The target is small ribosomal subunit protein uS15 from Fusobacterium nucleatum subsp. nucleatum.

Target sequence: MRTKAEIIKEFGKSEADTGSTEVQIALLTEKINHLTEHLRVHKKDFHSRLGLLKMVGQRKRLLAYLTKKDLEGYRALIAKLGIRK

Starting minibinder sequence: SAEEYFAALAKVLKSYLREVLGVEGITDAEVQSLLDLGIKLGKEAYKNGTLDEEADKWVDSILKKLGLDPNDEDIIETLKQIFEIIHDVIADNQ

Every structure here, and every gain, loss or lack of change in binding, was computed rather than measured.

The first mutant carried Y5T in helix 1 of the binder, where Tyr5 lay against the target's Phe46 and His47. It was predicted to boost binding and became the parent, the design on which further substitutions were made. Thr5 kept the Phe46 contact but no longer reached His47. Tyrosine may have been an imperfect fit here, although the contacts alone did not explain the gain.

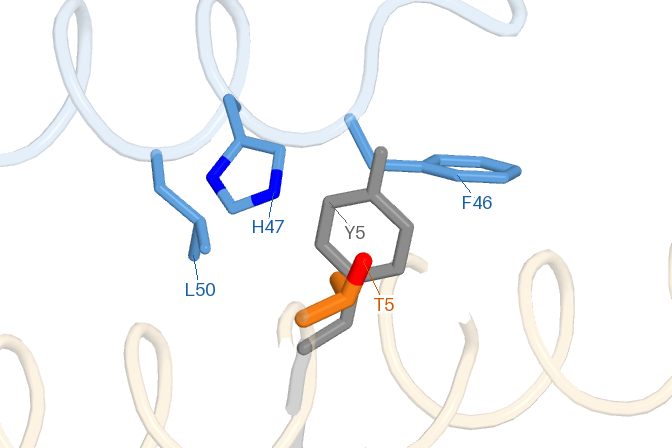
Y5T beside target Phe46, His47 and Leu50, with the old side chain in gray, the new one in orange and target residues in blue. These views use one predicted model apiece and draw its polar contacts as dashes; the text counts only contacts that most of the models share.

L9E, one turn along helix 1, replaced a leucine that rested on the target's Leu50. This was predicted to diminish binding sharply, and the parent was kept. The mutant could not be placed on the target with confidence, so its contacts were unknown. A likely reason was the cost of stripping water from a charged carboxylate and setting it against a hydrophobic side chain.

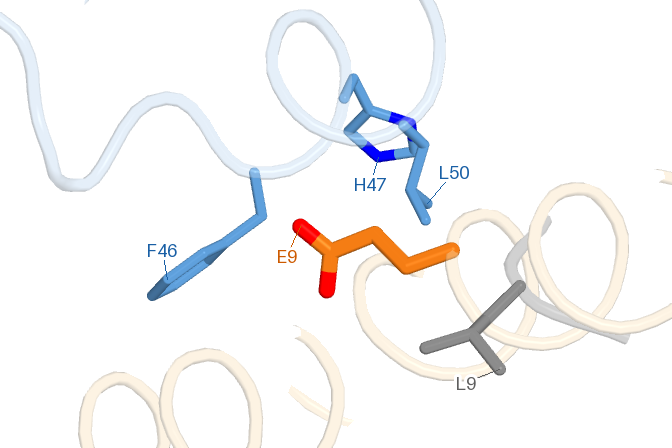
L9E overlaid on the parent's pose, with target Phe46, His47 and Leu50.

T5I/Q81Y changed two helices at once: Thr5 in helix 1 had touched the target's Phe46, and Gln81 in helix 4 its Leu53. The pair was predicted to boost binding and was carried forward. Ile5 and Tyr81 kept those same partners, probably offering them more nonpolar surface. Binder Val12 and Ile82 also came onto target Leu53, while binder Val20 left Arg61 and Ile85 left Leu50. Neither substitution was tested alone, so the credit could not be divided.

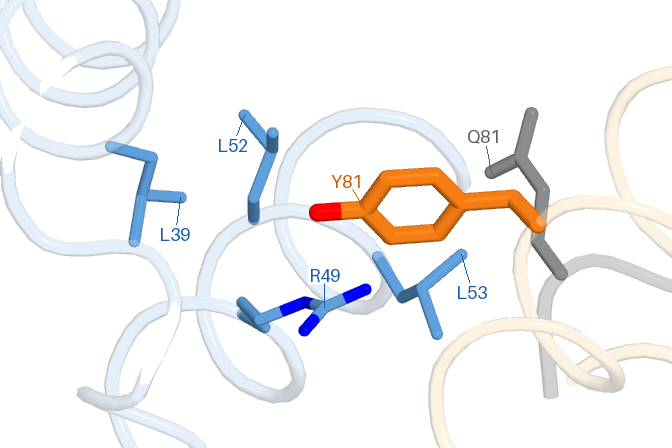
Q81Y among target Leu39, Arg49, Leu52 and Leu53.

In I5F/E84D, the residues replaced were Ile5, which sat on target Phe46, and Glu84 in helix 4, which only grazed target Arg49. Predicted binding was about the same, and the parent stayed. Phe5 spread across the target's Phe46, His47 and Leu50, while Asp84 remained at the margin. An aromatic ring could apparently fit at position 5, but touching more of the target brought no net benefit in this pairing.

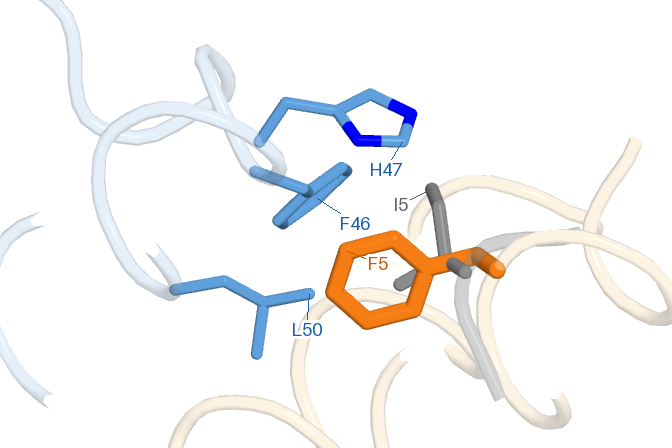
I5F next to target Phe46, His47 and Leu50.

L9M/D74E altered Leu9, the partner of target Leu50, and Asp74 in helix 4, which in this parent formed a salt bridge with target Lys85. The mutant left computed binding essentially unchanged and was set aside. Met9 still lay on Leu50, Glu74 paired with the target's Lys60 instead, and binder Ile5 picked up His47. Methionine, being flexible and nonpolar, plausibly stood in for leucine, while the acid traded one lysine for another.

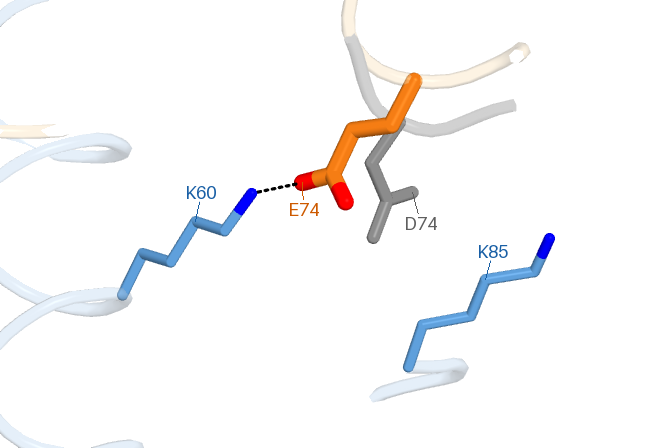
D74E with target Lys60 and Lys85.

L9N put a neutral amide in place of the leucine facing target Leu50. The substitution was predicted to diminish binding greatly, so Leu9 was retained. No reliable bound arrangement emerged. Taken with the glutamate result, this suggested that charge was not the whole problem: a polar side chain of roughly leucine's size also seemed a poor partner for this hydrophobic spot. Asparagine's low helix propensity may have added to the cost.

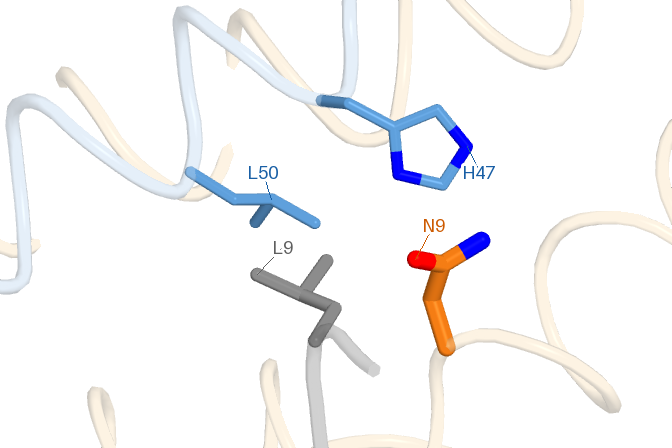
L9N superimposed on the parent's pose, near target His47 and Leu50.

Farther along helix 1, E19Y replaced a glutamate that both leaned on the target's Arg61 and formed a salt bridge with it. No real change in binding was predicted, and the glutamate stayed. Tyr19 lay against Arg61 without the charge pair. Aromatic rings can associate favorably with arginine, so one kind of interaction may have made up for the other.

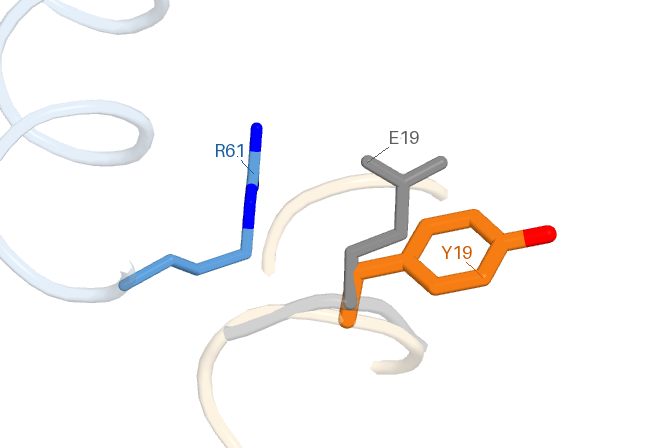
E19Y beside target Arg61.

E19W exchanged the same glutamate, with its salt bridge to target Arg61, for a still larger ring. Modelled binding again held level, and the parent was unchanged. Trp19 rested on Arg61, and binder Val20 regained contact with that arginine. Tolerance of such different side chains suggested that position 19 lay at a roomy edge of the interface.

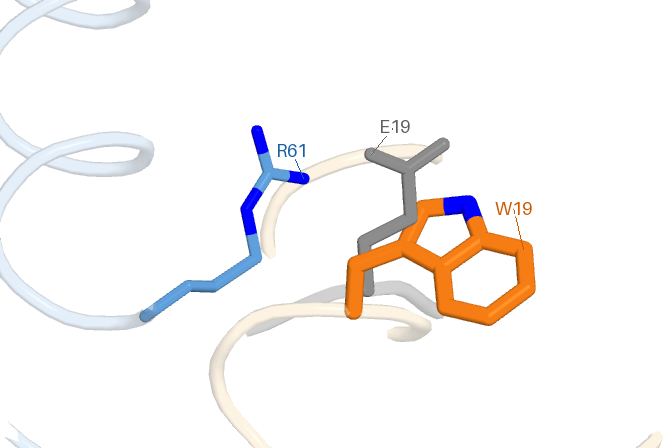
E19W beside target Arg61.

A8Q lengthened a helix 1 alanine that made only glancing contact with target Leu50. The predicted effect on binding was neutral, and the substitution was not kept. Gln8 merely brushed the target's Leu50 and Lys54, while binder Ile5 gained His47. The longer polar side chain probably stayed mostly in solvent, burying little new surface.

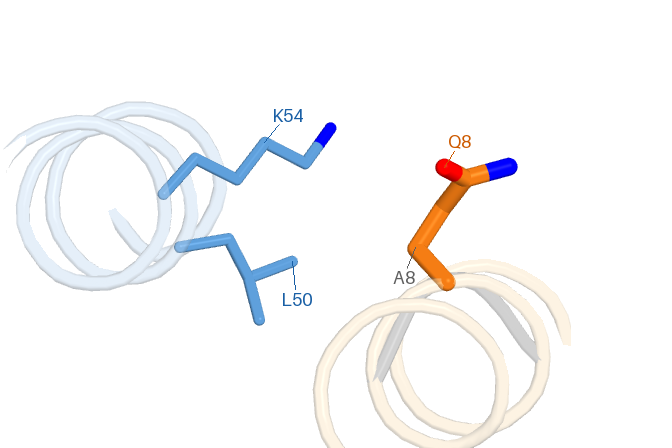
A8Q near target Leu50 and Lys54.

V12F/E84D enlarged Val12, which sat in helix 1 against the target's Leu50, Leu53 and Lys54, and shortened Glu84 at the fringe of target Arg49. Together they were predicted to diminish binding, and both were dropped. Phe12 held Leu53 and Lys54 but lost Leu50. Binder Ile5 and Ala8 moved onto that leucine, while binder Glu19 and Val20 lost their packing against Arg61 and Gly57, respectively. The ring may have shifted helix 1 on the target. That seemed likelier than harm from Asp84, which had also appeared in a neutral mutant, but neither substitution was isolated.

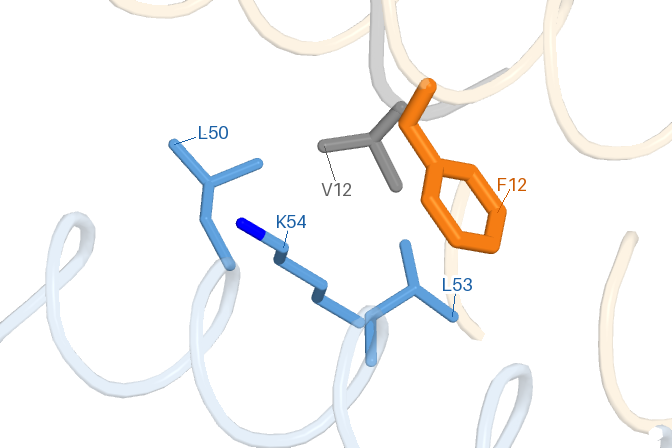
V12F with target Leu50, Leu53 and Lys54.

D88W, in helix 4, replaced an aspartate that lay against target Phe46 and formed a salt bridge with target Arg49. This mutant was predicted to diminish binding severely and went no further. Its placement on the target was too uncertain for contacts to be read. Tryptophan could not have preserved the charge pair and may also have crowded Phe46, so lost charge, added bulk or both could have been responsible.

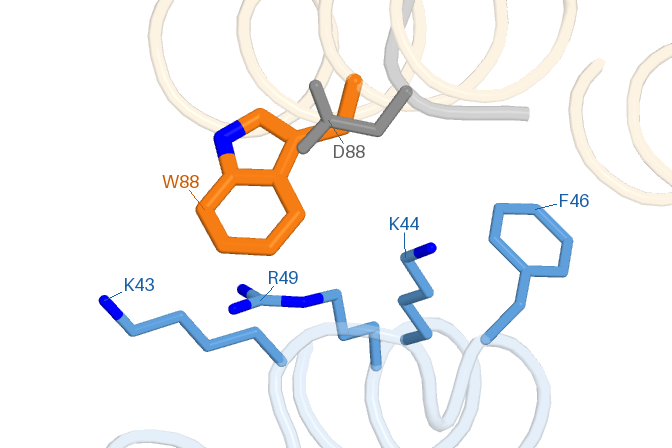
D88W with target Lys43, Lys44, Phe46 and Arg49.

T78Y also put a large aromatic residue into helix 4, at a threonine that scarcely reached the target's Leu53 and Lys60. It was predicted to boost binding, and this mutant became the parent. Tyr78 settled against target Leu53 and Val56 and made a hydrogen bond to the Leu53 backbone. The ring likely filled space that threonine had left open, with its hydroxyl finding a polar partner. Helix 1 adjusted too: binder Ile5 and Ala8 took over from Val12 on target Leu50, and Val20 replaced Glu19 in packing against target Arg61.

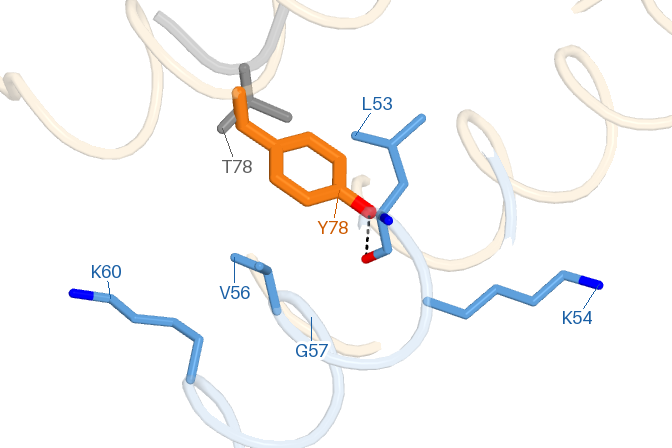
T78Y among target Leu53, Lys54, Val56, Gly57 and Lys60.

L9F swapped the leucine on target Leu50 for a larger hydrophobic residue. Binding was predicted to diminish steeply, and the parent stood. Phe9 still touched Leu50, but binder Ile5 lost that residue, Val20 lost target Arg61, and Glu73 lost its salt bridge to target Arg84. Hydrophobicity alone was apparently not enough at position 9. A rigid ring may have disturbed the seating of the binder where leucine or a pliable methionine could fit.

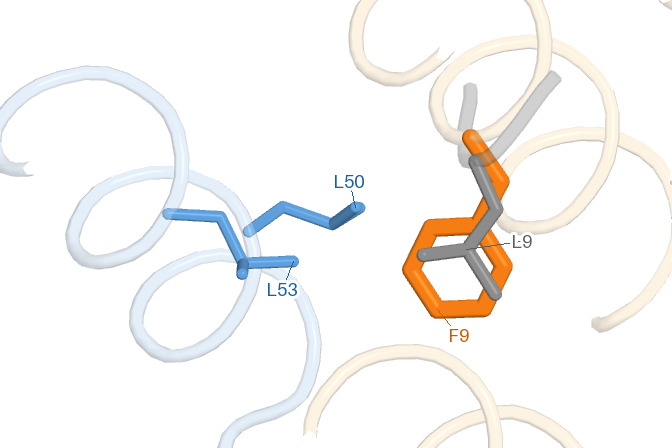
L9F next to target Leu50 and Leu53.

E19D shortened the acid that still formed a salt bridge with target Arg61. It made little difference to predicted binding and was not adopted. Asp19 was left almost out of the arginine's reach. With the bridge gone and no ring to compensate, the simplest reading of all the position 19 mutants was that this charge pair contributed little.

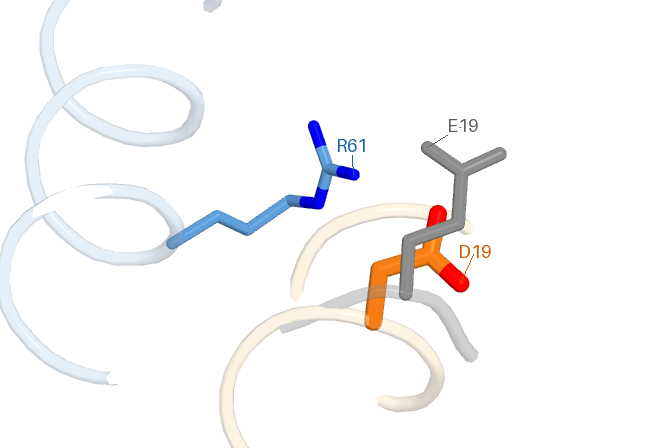
E19D beside target Arg61.

Y81L trimmed the helix 4 tyrosine, which by then covered the target's Arg49, Leu52 and Leu53. Binding was predicted to stay much as it was, and Tyr81 remained. Leu81 touched only Leu53, and target Arg61 lost both its salt bridge with binder Glu19 and its contact with Val20. Nonpolar cover for Leu53 may therefore have been the main job of position 81, with the ring's wider reach adding little.

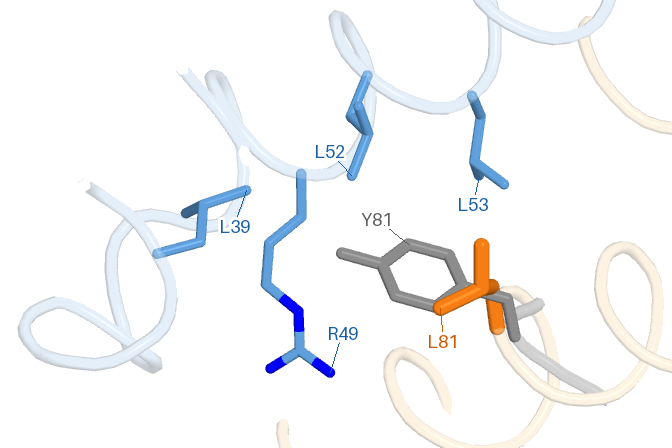
Y81L among target Leu39, Arg49, Leu52 and Leu53.

V20W replaced a helix 1 valine lying against the target's Gly57, Lys60 and Arg61. The substitution was predicted to diminish binding by a wide margin and was discarded. Trp20 kept only Arg61, and the binder's Glu73, Asp74 and Glu77 all lost their salt bridges to target Arg84. A glycine on a helix surface lets a neighboring helix approach closely, so valine probably suited a shallow hollow that could not hold tryptophan.

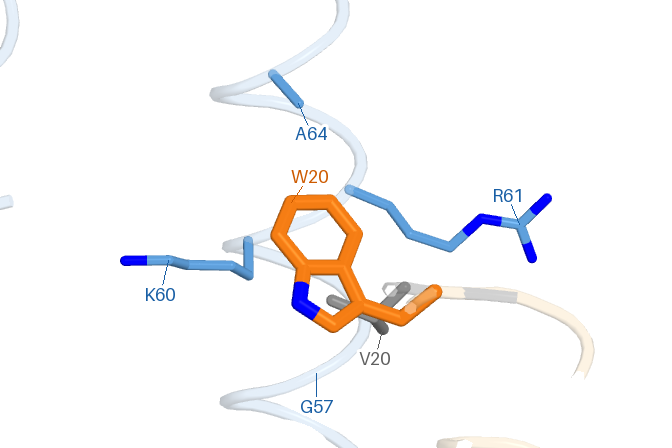
V20W with target Gly57, Lys60, Arg61 and Ala64.

I26V shortened a binder loop residue that had no consistent contact with the target. Expected binding was about equal to the parent's, and isoleucine was kept. Val26 likewise stayed off the interface. Salt bridges from binder Glu19 to target Arg61 and from binder Asp74 to target Arg84 disappeared for no evident local reason, which suggested that neither was essential.

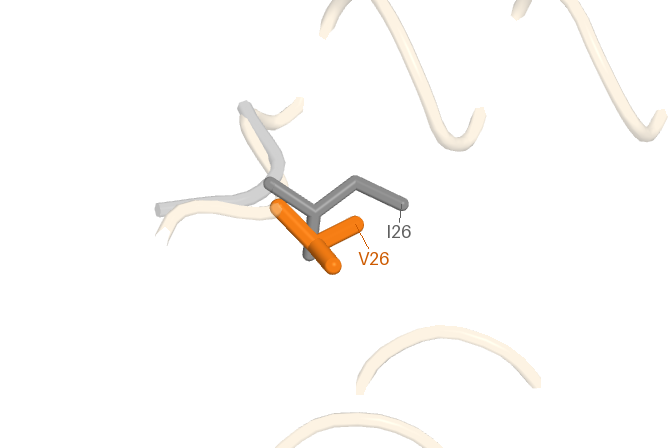
I26V, with no target residue close enough to be drawn.

The best design overall was the parent established by T78Y, which differed from the start by Y5I/T78Y/Q81Y. Together these substitutions were predicted to boost binding greatly, and the interface was modelled with confidence.

Final sequence: SAEEIFAALAKVLKSYLREVLGVEGITDAEVQSLLDLGIKLGKEAYKNGTLDEEADKWVDSILKKLGLDPNDEDIIEYLKYIFEIIHDVIADNQ

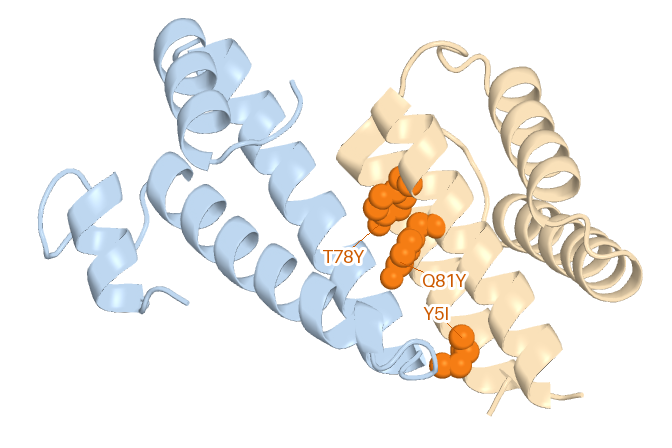
The whole final complex, with the target in pale blue, the binder in pale orange and the side chains that differ from the start as orange spheres.

The predictions favored a binder whose helices 1 and 4 covered the target's hydrophobic strip of Phe46, Leu50, Leu53 and Val56, with acidic residues meeting the basic side chains around it. On helix 1, that meant closely sized nonpolar residues: leucine at position 9 against target Leu50, with methionine apparently tolerated, and valine at 20 over target Gly57. Valine at 12 also looked preferable to phenylalanine, though that evidence came from a double mutant. At position 5, beside target Phe46, threonine was favored over tyrosine, and isoleucine and phenylalanine both appeared acceptable.

On helix 4, the predictions favored tyrosine at 78, combining packing with a hydrogen bond to the target backbone, and either tyrosine or leucine at 81 over target Leu53. Aspartate at 88, paired with target Arg49, was worth keeping. The binder's Ile82, Ile85 and Val89 completed the modelled hydrophobic face, while its Glu73, Asp74 and Glu77 met target Arg84 and its Asp92 met target Lys44. Of these, only Asp74 was varied, so their individual importance remained uncertain.

The substitutions tried at binder positions 8, 19 and 26 made little predicted difference. What the predictions argued against was a polar residue or an aromatic ring at position 9, and bulky rings at 20, 88 and probably 12. Added bulk was most clearly favored at 78, where a short side chain had fallen just short of hydrophobic target surface.